# Side chains at the interface of a minibinder and a GP-PDE protein

The target is a bacterial protein containing a GP-PDE (glycerophosphodiester phosphodiesterase) domain. Its binding site spans helices and neighbouring loops, mixing nonpolar side chains with charged ones.

Target sequence: MKLISHRGNTSGPAPEQENSPSYIKEALDMGYDVEIDVWNINGSWFLGHDDPCYEIDFKFLNHAKLLCHAKNLAALDKMLAHTNIHCFWHQEDHYAITSEGYIVSYPGYEVTNRTICMKPELARPNLDCHGICSDYIALFRTKVEEPKGVGFNETR

The binder is a 93-residue minibinder that meets this site with its first two helices.

Starting sequence: SRRRLVRRFFRNLLKGLLAAVDEEGGDEDDKEDALYVVARFYEPYKDKDELADSVLDAILAELAEAHKGRPRIMRRVLRAARRAIRAYKRAMR

Here is the predicted structure of the unmutated complex.
Amino acid sequence: MKLISHRGNTSGPAPEQENSPSYIKEALDMGYDVEIDVWNINGSWFLGHDDPCYEIDFKFLNHAKLLCHAKNLAALDKMLAHTNIHCFWHQEDHYAITSEGYIVSYPGYEVTNRTICMKPELARPNLDCHGICSDYIALFRTKVEEPKGVGFNETR
Amino acid sequence: SRRRLVRRFFRNLLKGLLAAVDEEGGDEDDKEDALYVVARFYEPYKDKDELADSVLDAILAELAEAHKGRPRIMRRVLRAARRAIRAYKRAMR
């Protein structure tokens, strides 16, 4: 199962550091995949959730452990032209498809072994999935590396 | 800004809860119970400029319910949560 840091977060949301290139690099150095928010504005590339915040070189996106959430159509269109970039479009739909054929699930919806579950901390899904993307991915890493026979989606 | 203090509260709350579980010899399920409470309150309140006392009381109530089968862990978790609440209220003055 892939462990994907949401915006570079590992131990909780950090709005002032989220999507910054240095913060993302730290999460990659810890061994996580990282989901990032990508914009293309007049041919220039930026990272940021609500707004383009951090200008980047396009080569930054050419990394096997990045999952690129396109924030505008220009970013999606240009990223899809490059087979080395794993990207997707997702807003409020229950499910979306990535450029590599995986399913991205909105929090709280059913998952399969082909699904990347967004924010499992909100709904406690079945962790028999392709990956999870979390602001708290370090806690999930500990659970996965210390198998106990009882998963995260235990009913309480 | 006050919104930043609300977000800092949730970050400090979770850190304190995870430490409390570790100090009482709790397991990863006890930590998951704390995380589930914190994350569900963070999402609707992360952009608020202030947390009402009723919200803070609801967090305490849900932490108590989530750990009710483990009384020693529950007591330490509630103590850590009250500490974080006091620090938050002090910062908001």
């Amino acid at each position: 199962m892939k462990l994907i840091s949401h915006r570079g977060n590992t131990s909780g949301p950090a709005p002032e550091q989220e999507n910054s290139p240095s913060y993302i690099k730290e999460a990659l150095d810890m061994g996580y995949d990282v989901e990032i928010d990508v914009w293309n504005i007049n041919g220039s590339w930026f990272l940021g959730h609500d707004d383009p915040c951090y200008e980047i070189d396009f080569k930054f996106l050419n990394h096997a452990k990045l999952l690129c959430h396109a924030k505008n159509l220009a970013a999606l269109d240009k990223m899809l032209a490059h087979t080395n970039i794993h990207c997707f479009w997702h807003q409020e739909d229950h499910y979306a498809i990535t450029s590599e054929g995986y399913i991205v699930s909105y929090p709280g919806y059913e998952v399969t072994n082909r699904t990347i579950c967004m924010k499992p901390e909100l709904a406690r899904p079945n962790l028999d999935c392709h990956g999870i993307c979390s602001d708290y991915i370090a806690l999930f890493r500990t659970k996965v590396e210390e198998p106990k026979g009882v998963g995260f989606n235990e009913t309480r | 800004s006050r919104r930043r203090l609300v977000r800092r509260f949730f970050r400090n709350l979770l850190k304190g809860l995870l430490a409390a579980v570790d100090e009482e010899g709790g397991d990863e399920d006890d930590k998951e119970d704390a995380l589930y409470v914190v994350a569900r309150f963070y999402e609707p309140y992360k952009d608020k400029d202030e947390l009402a006392d009723s919200v803070l009381d609801a967090i305490l109530a849900e932490l108590a319910e989530a750990h009710k089968g483990r009384p020693r862990i529950m007591r330490r978790v509630l103590r850590a949560a009250r500490r974080a609440i006091r620090a938050y209220k002090r910062a908001m003055r």

All structures and binding outcomes here come from computation, not measurement. Each variant is compared with the working design, the best sequence up to that point.

## The middle of helix 2

Binder Tyr36 lies against the target's Leu122, Ala123 and Arg124. What verdict would you give Y36M for predicted binding?

Prediction: Strongly unfavourable; computed binding drops sharply, and Tyr36 stays. The variant cannot be placed reliably on the target, so there are no new contacts to read. A flexible methionine may be a poor substitute for a broad, rigid ring.

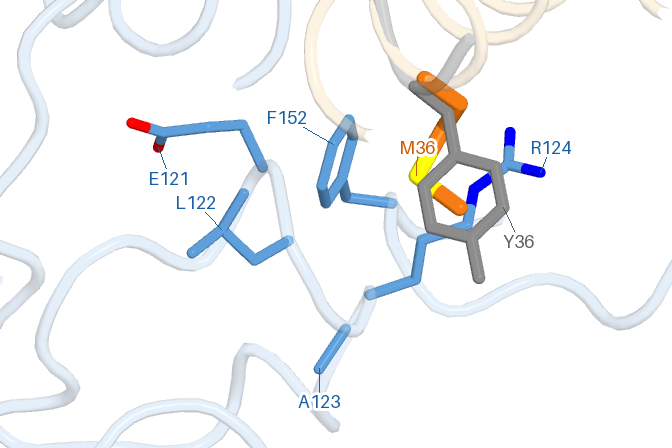
Y36M laid onto the earlier design's pose, with the old side chain gray, the new one orange and target residues, including Leu122, Ala123 and Arg124, blue. Dashes in these pictures mark polar contacts in a single prediction; the text goes by what most predictions agree on, which may be fewer bonds.

Next door, binder Leu35 nestles among the target's Glu121, Tyr136, Leu139 and Phe140. Does the L35F variant show enhanced predicted affinity over the working design?

Prediction: No, greatly diminished, and Leu35 stays. Again no dependable bound arrangement emerges. Phenylalanine is also nonpolar, so the likely trouble is that its ring does not fit the space leucine occupies.

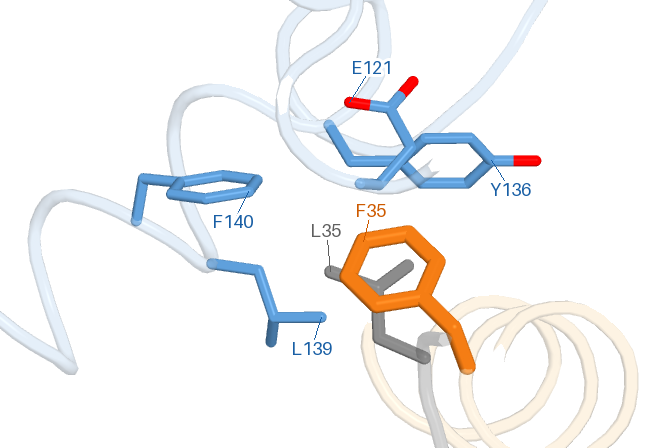
L35F beside target Glu121, Tyr136, Leu139 and Phe140.

Binder Glu32 leans on target Arg124 and forms salt bridges with both that residue and target Lys143. Is E32M expected to make the binder stickier?

Prediction: Yes, far stickier in the model, and E32M enters the working design. Met32 gives up the salt bridges and settles against the target's Leu139, Phe140 and Lys143, while binder Glu28 gains contact with target Glu146. Covering this nonpolar patch is probably worth more than charge pairs that must compete with water.

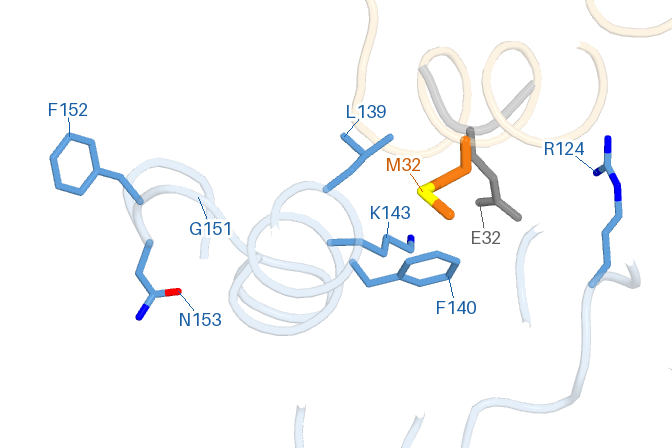
E32M with nearby target residues, including Arg124, Leu139, Phe140 and Lys143.

The swap M32V puts a short, branched side chain where the binder's methionine spans target Leu139, Phe140 and Lys143. Does it favour predicted binding or disfavour it?

Prediction: Disfavours it, so Met32 stays. Val32 touches only target Lys143. Being nonpolar seems insufficient here without the length to reach the target's leucine and phenylalanine.

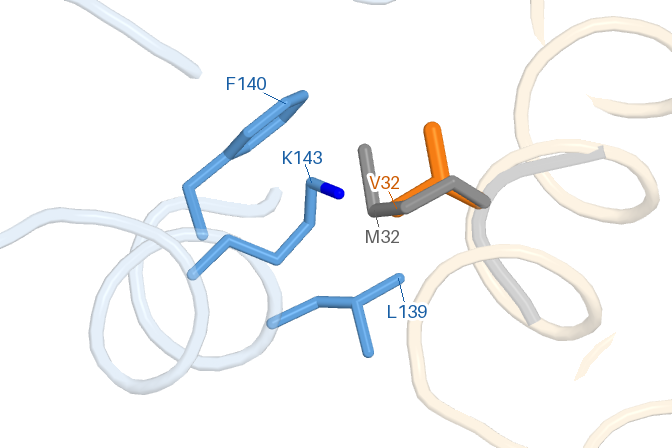
M32V beside target Leu139, Phe140 and Lys143.

In the working design, binder Tyr36 now rests on target Glu121 and Arg124. What verdict would you expect for Y36D?

Prediction: Strongly unfavourable; modelled binding falls steeply, no trustworthy pose is found, and the swap is dropped. Aspartate could in principle pair with target Arg124, but it removes the ring and brings negative charge near target Glu121. Either change could be responsible.

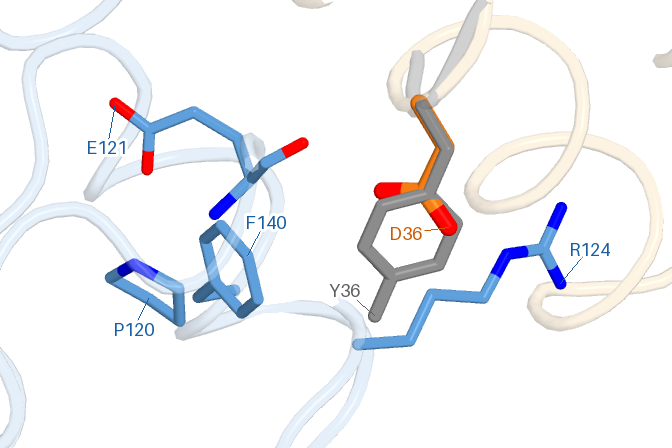
Y36D laid onto the earlier design's pose, near target Pro120, Glu121, Arg124 and Phe140.

## Farther along helix 2

Binder Ala39 touches target Glu121 with its small side chain. Does the A39E variant show enhanced computed affinity?

Prediction: No, greatly diminished, and Ala39 stays. Glu39 forms a salt bridge with target Lys119, hydrogen-bonds to target Tyr136 and contacts target Glu121 and Leu122. Binder Lys46 also ceases to sit near the like charge of target Lys119. These apparent gains do not explain the result. Possibly, squeezing a carboxylate in beside the target's Glu121 costs more than they repay.

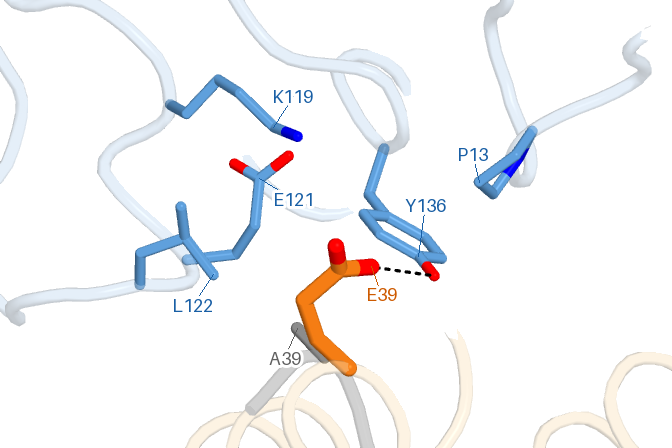
A39E among target Pro13, Lys119, Glu121, Leu122 and Tyr136.

A turn farther on, binder Glu43 makes a salt bridge with target Lys119 and touches target Leu122. Is E43R predicted to make the binder stickier?

Prediction: No, less sticky, so Glu43 is kept. Arg43 still meets target Leu122, but the salt bridge is gone. Reversing the charge near the target's Lys119 is the likely cost, even though binder Lys46 is no longer close to that lysine.

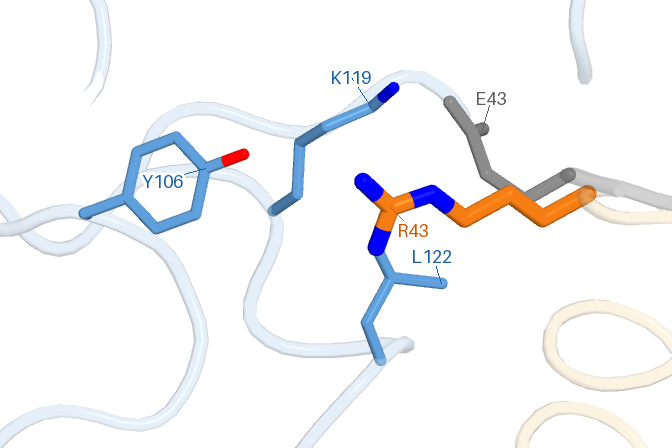
E43R beside target Tyr106, Lys119 and Leu122.

## Helix 1 and the target's proline loop

On the binder's first helix, Arg7 rests against target Pro15. Does R7Y favour modelled binding or disfavour it?

Prediction: Favours it, and R7Y joins E32M in the working design. Tyr7 contacts both target Pro13 and Pro15 and hydrogen-bonds to the Pro13 backbone. Elsewhere, binder Arg40 comes against target Leu122. Aromatic rings often stack well on prolines, and that fit, together with the hydrogen bond, plausibly explains the gain.

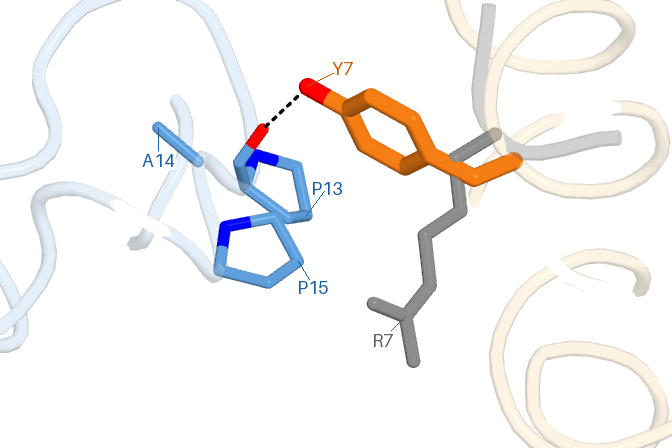
R7Y beside target Pro13, Ala14 and Pro15.

## Helix 2 against the target's helices

Binder Leu35 still sits among target Glu121, Tyr136, Leu139 and Phe140. What verdict would you predict for L35Q, which brings a polar side chain of similar size?

Prediction: Unfavourable; computed binding goes down, and Leu35 stays. Gln35 keeps target Tyr136 and Leu139 but loses Glu121 and Phe140, and binder Glu28 loses touch with target Lys143. Taken with L35F, this suggests that the position needs both leucine's shape and its nonpolar character.

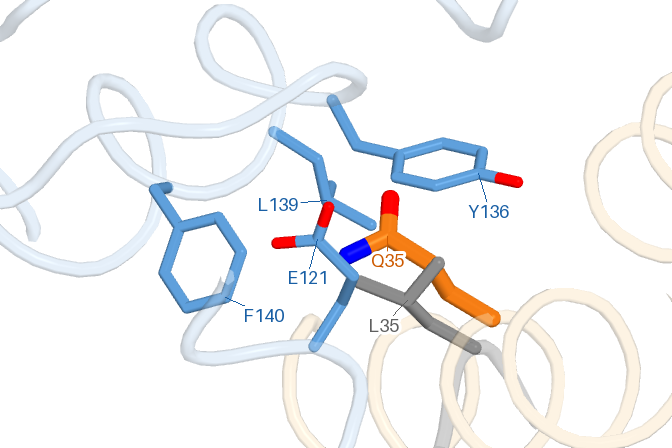
L35Q among target Glu121, Tyr136, Leu139 and Phe140.

Y36F removes only the hydroxyl from binder Tyr36, which lies against target Glu121 and Arg124. Does this variant show enhanced predicted affinity?

Prediction: No, comparable, and the working design keeps tyrosine. Phe36 touches the same target residues, which suggests that the ring does the work and the hydroxyl adds little.

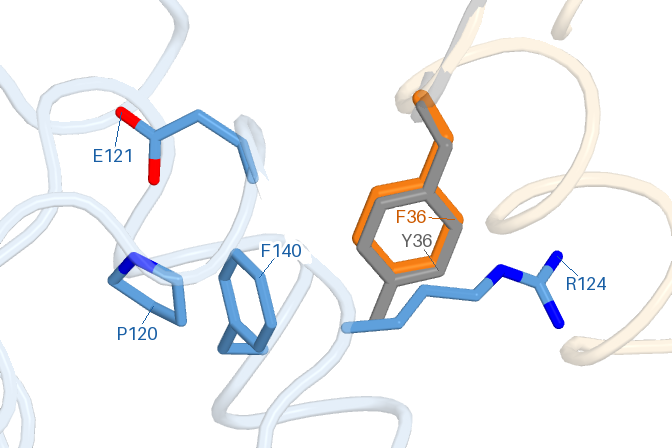
Y36F near target Pro120, Glu121, Arg124 and Phe140.

Binder Arg40 leans on target Leu122. Would you expect R40K, which keeps the positive charge, to make the binder stickier?

Prediction: No, about equally sticky in the model, and Arg40 stays. Lys40 only grazes target Leu122, so close contact from this position appears to matter little.

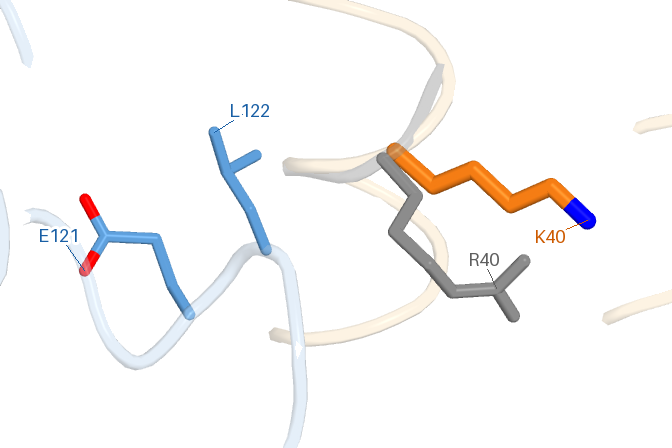
R40K beside target Glu121 and Leu122.

## Back at the proline loop

Binder Tyr7 covers target Pro13 and Pro15 and hydrogen-bonds to the Pro13 backbone. Does Y7D favour computed binding or disfavour it?

Prediction: Disfavours it, so Tyr7 is kept. Asp7 makes just a glancing contact with target Pro15, and the hydrogen bond is lost. Aspartate is probably too short to cover the prolines, and its carboxylate cannot donate a hydrogen bond to a backbone carbonyl.

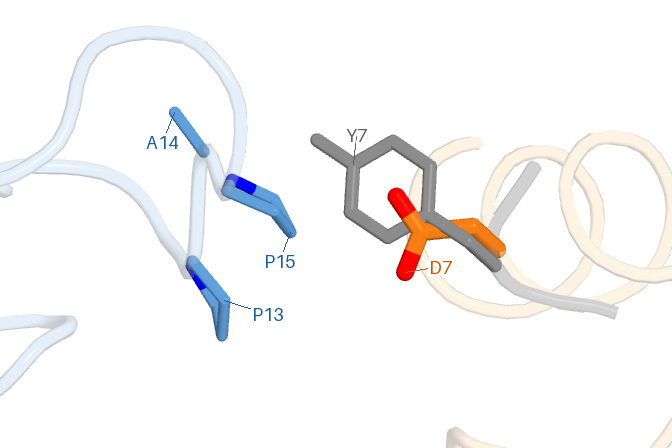
Y7D beside target Pro13, Ala14 and Pro15.

## Around the target's Glu121 and Arg124

Binder Tyr36 still contacts target Glu121 and Arg124. What verdict would you give Y36Q, which offers a neutral amide, for modelled binding?

Prediction: Unfavourable; predicted binding goes down, and the swap is dropped. Gln36 hydrogen-bonds to the backbone of target Leu122 and touches target Arg124, but no longer Glu121. Binder Arg40 bonds to the same backbone, binder Asp29 gains a salt bridge with target Arg124, and binder Glu28 loses contact with target Glu146. The added polar links apparently fail to make up for the ring.

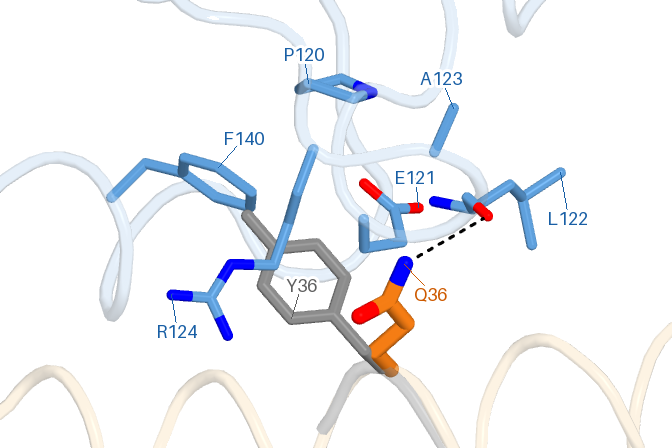
Y36Q with nearby target residues, including Glu121, Leu122 and Arg124.

Y36M now replaces the same binder ring, still against target Glu121 and Arg124, in a design carrying Met32 and Tyr7. Does this variant show enhanced predicted affinity over the working design?

Prediction: No, diminished, and Tyr36 stays. This time there is a pose to read, with Met36 touching target Glu121, Ala123 and Arg124. However, binder Leu35 loses target Phe140, and binder Glu28 loses target Glu146, so the ring may help seat the whole helix. The penalty is smaller than in the starting design, perhaps because the rest of the interface now offers more support.

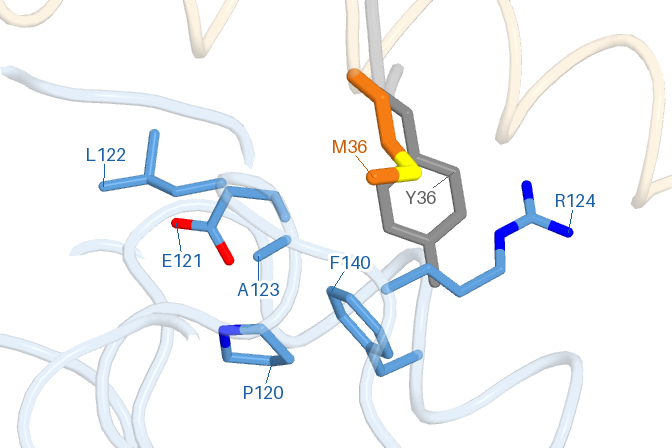
Y36M with nearby target residues, including Glu121, Ala123, Arg124 and Phe140.

## The start of helix 2

Binder Glu28 lies against the target's Thr142, Lys143 and Glu146. Is E28I expected to make the binder stickier?

Prediction: Yes, stickier in the model, and E28I is carried forward. Ile28 touches the same target residues, while binder Arg40 ends up near the like charge of target Arg124, so the contacts alone do not explain the gain. Isoleucine may relieve repulsion from target Glu146 while fitting against the nonpolar parts of these side chains.

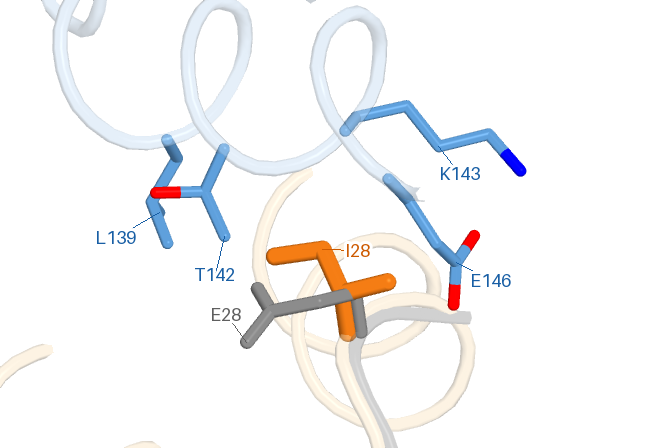
E28I beside target Leu139, Thr142, Lys143 and Glu146.

## The whole interface

The best design of the series carries R7Y, E28I and E32M. It is predicted to bind far better than the starting design, and its interface is modelled with confidence.

Final sequence: SRRRLVYRFFRNLLKGLLAAVDEEGGDIDDKMDALYVVARFYEPYKDKDELADSVLDAILAELAEAHKGRPRIMRRVLRAARRAIRAYKRAMR

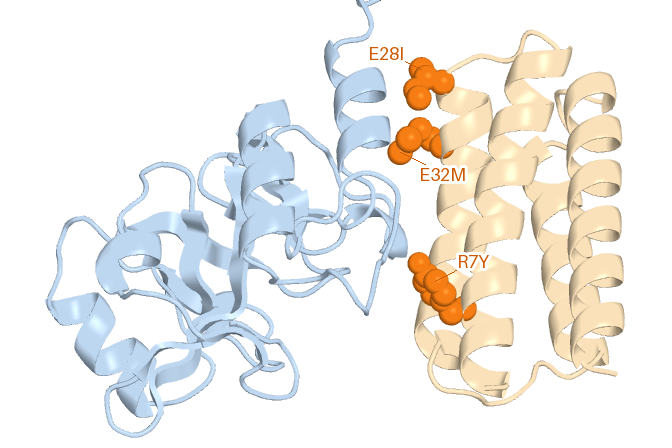
The final complex, with the target pale blue, the binder pale orange and the side chains changed by R7Y, E28I and E32M as orange spheres.

The predictions favour a nonpolar stripe along binder helix 2, facing the target from Tyr136 to Glu146: isoleucine at 28, a long methionine at 32 and leucine at 35. Beside it, they favour an aromatic ring at binder position 36, either tyrosine or phenylalanine, a small alanine at 39, and glutamate at 43 to pair with target Lys119. On helix 1, tyrosine at 7 suits the target's proline loop. Binder position 40 accepts arginine or lysine about equally.

In the binder, the predictions argue against a short side chain at 32, a bulkier or polar one at 35, loss of the ring at 36, an acid at 7 or 39, and a positive charge at 43. At this site, extra salt bridges and hydrogen bonds are a less dependable guide to predicted binding than side chains whose shape and polarity match the surface they cover.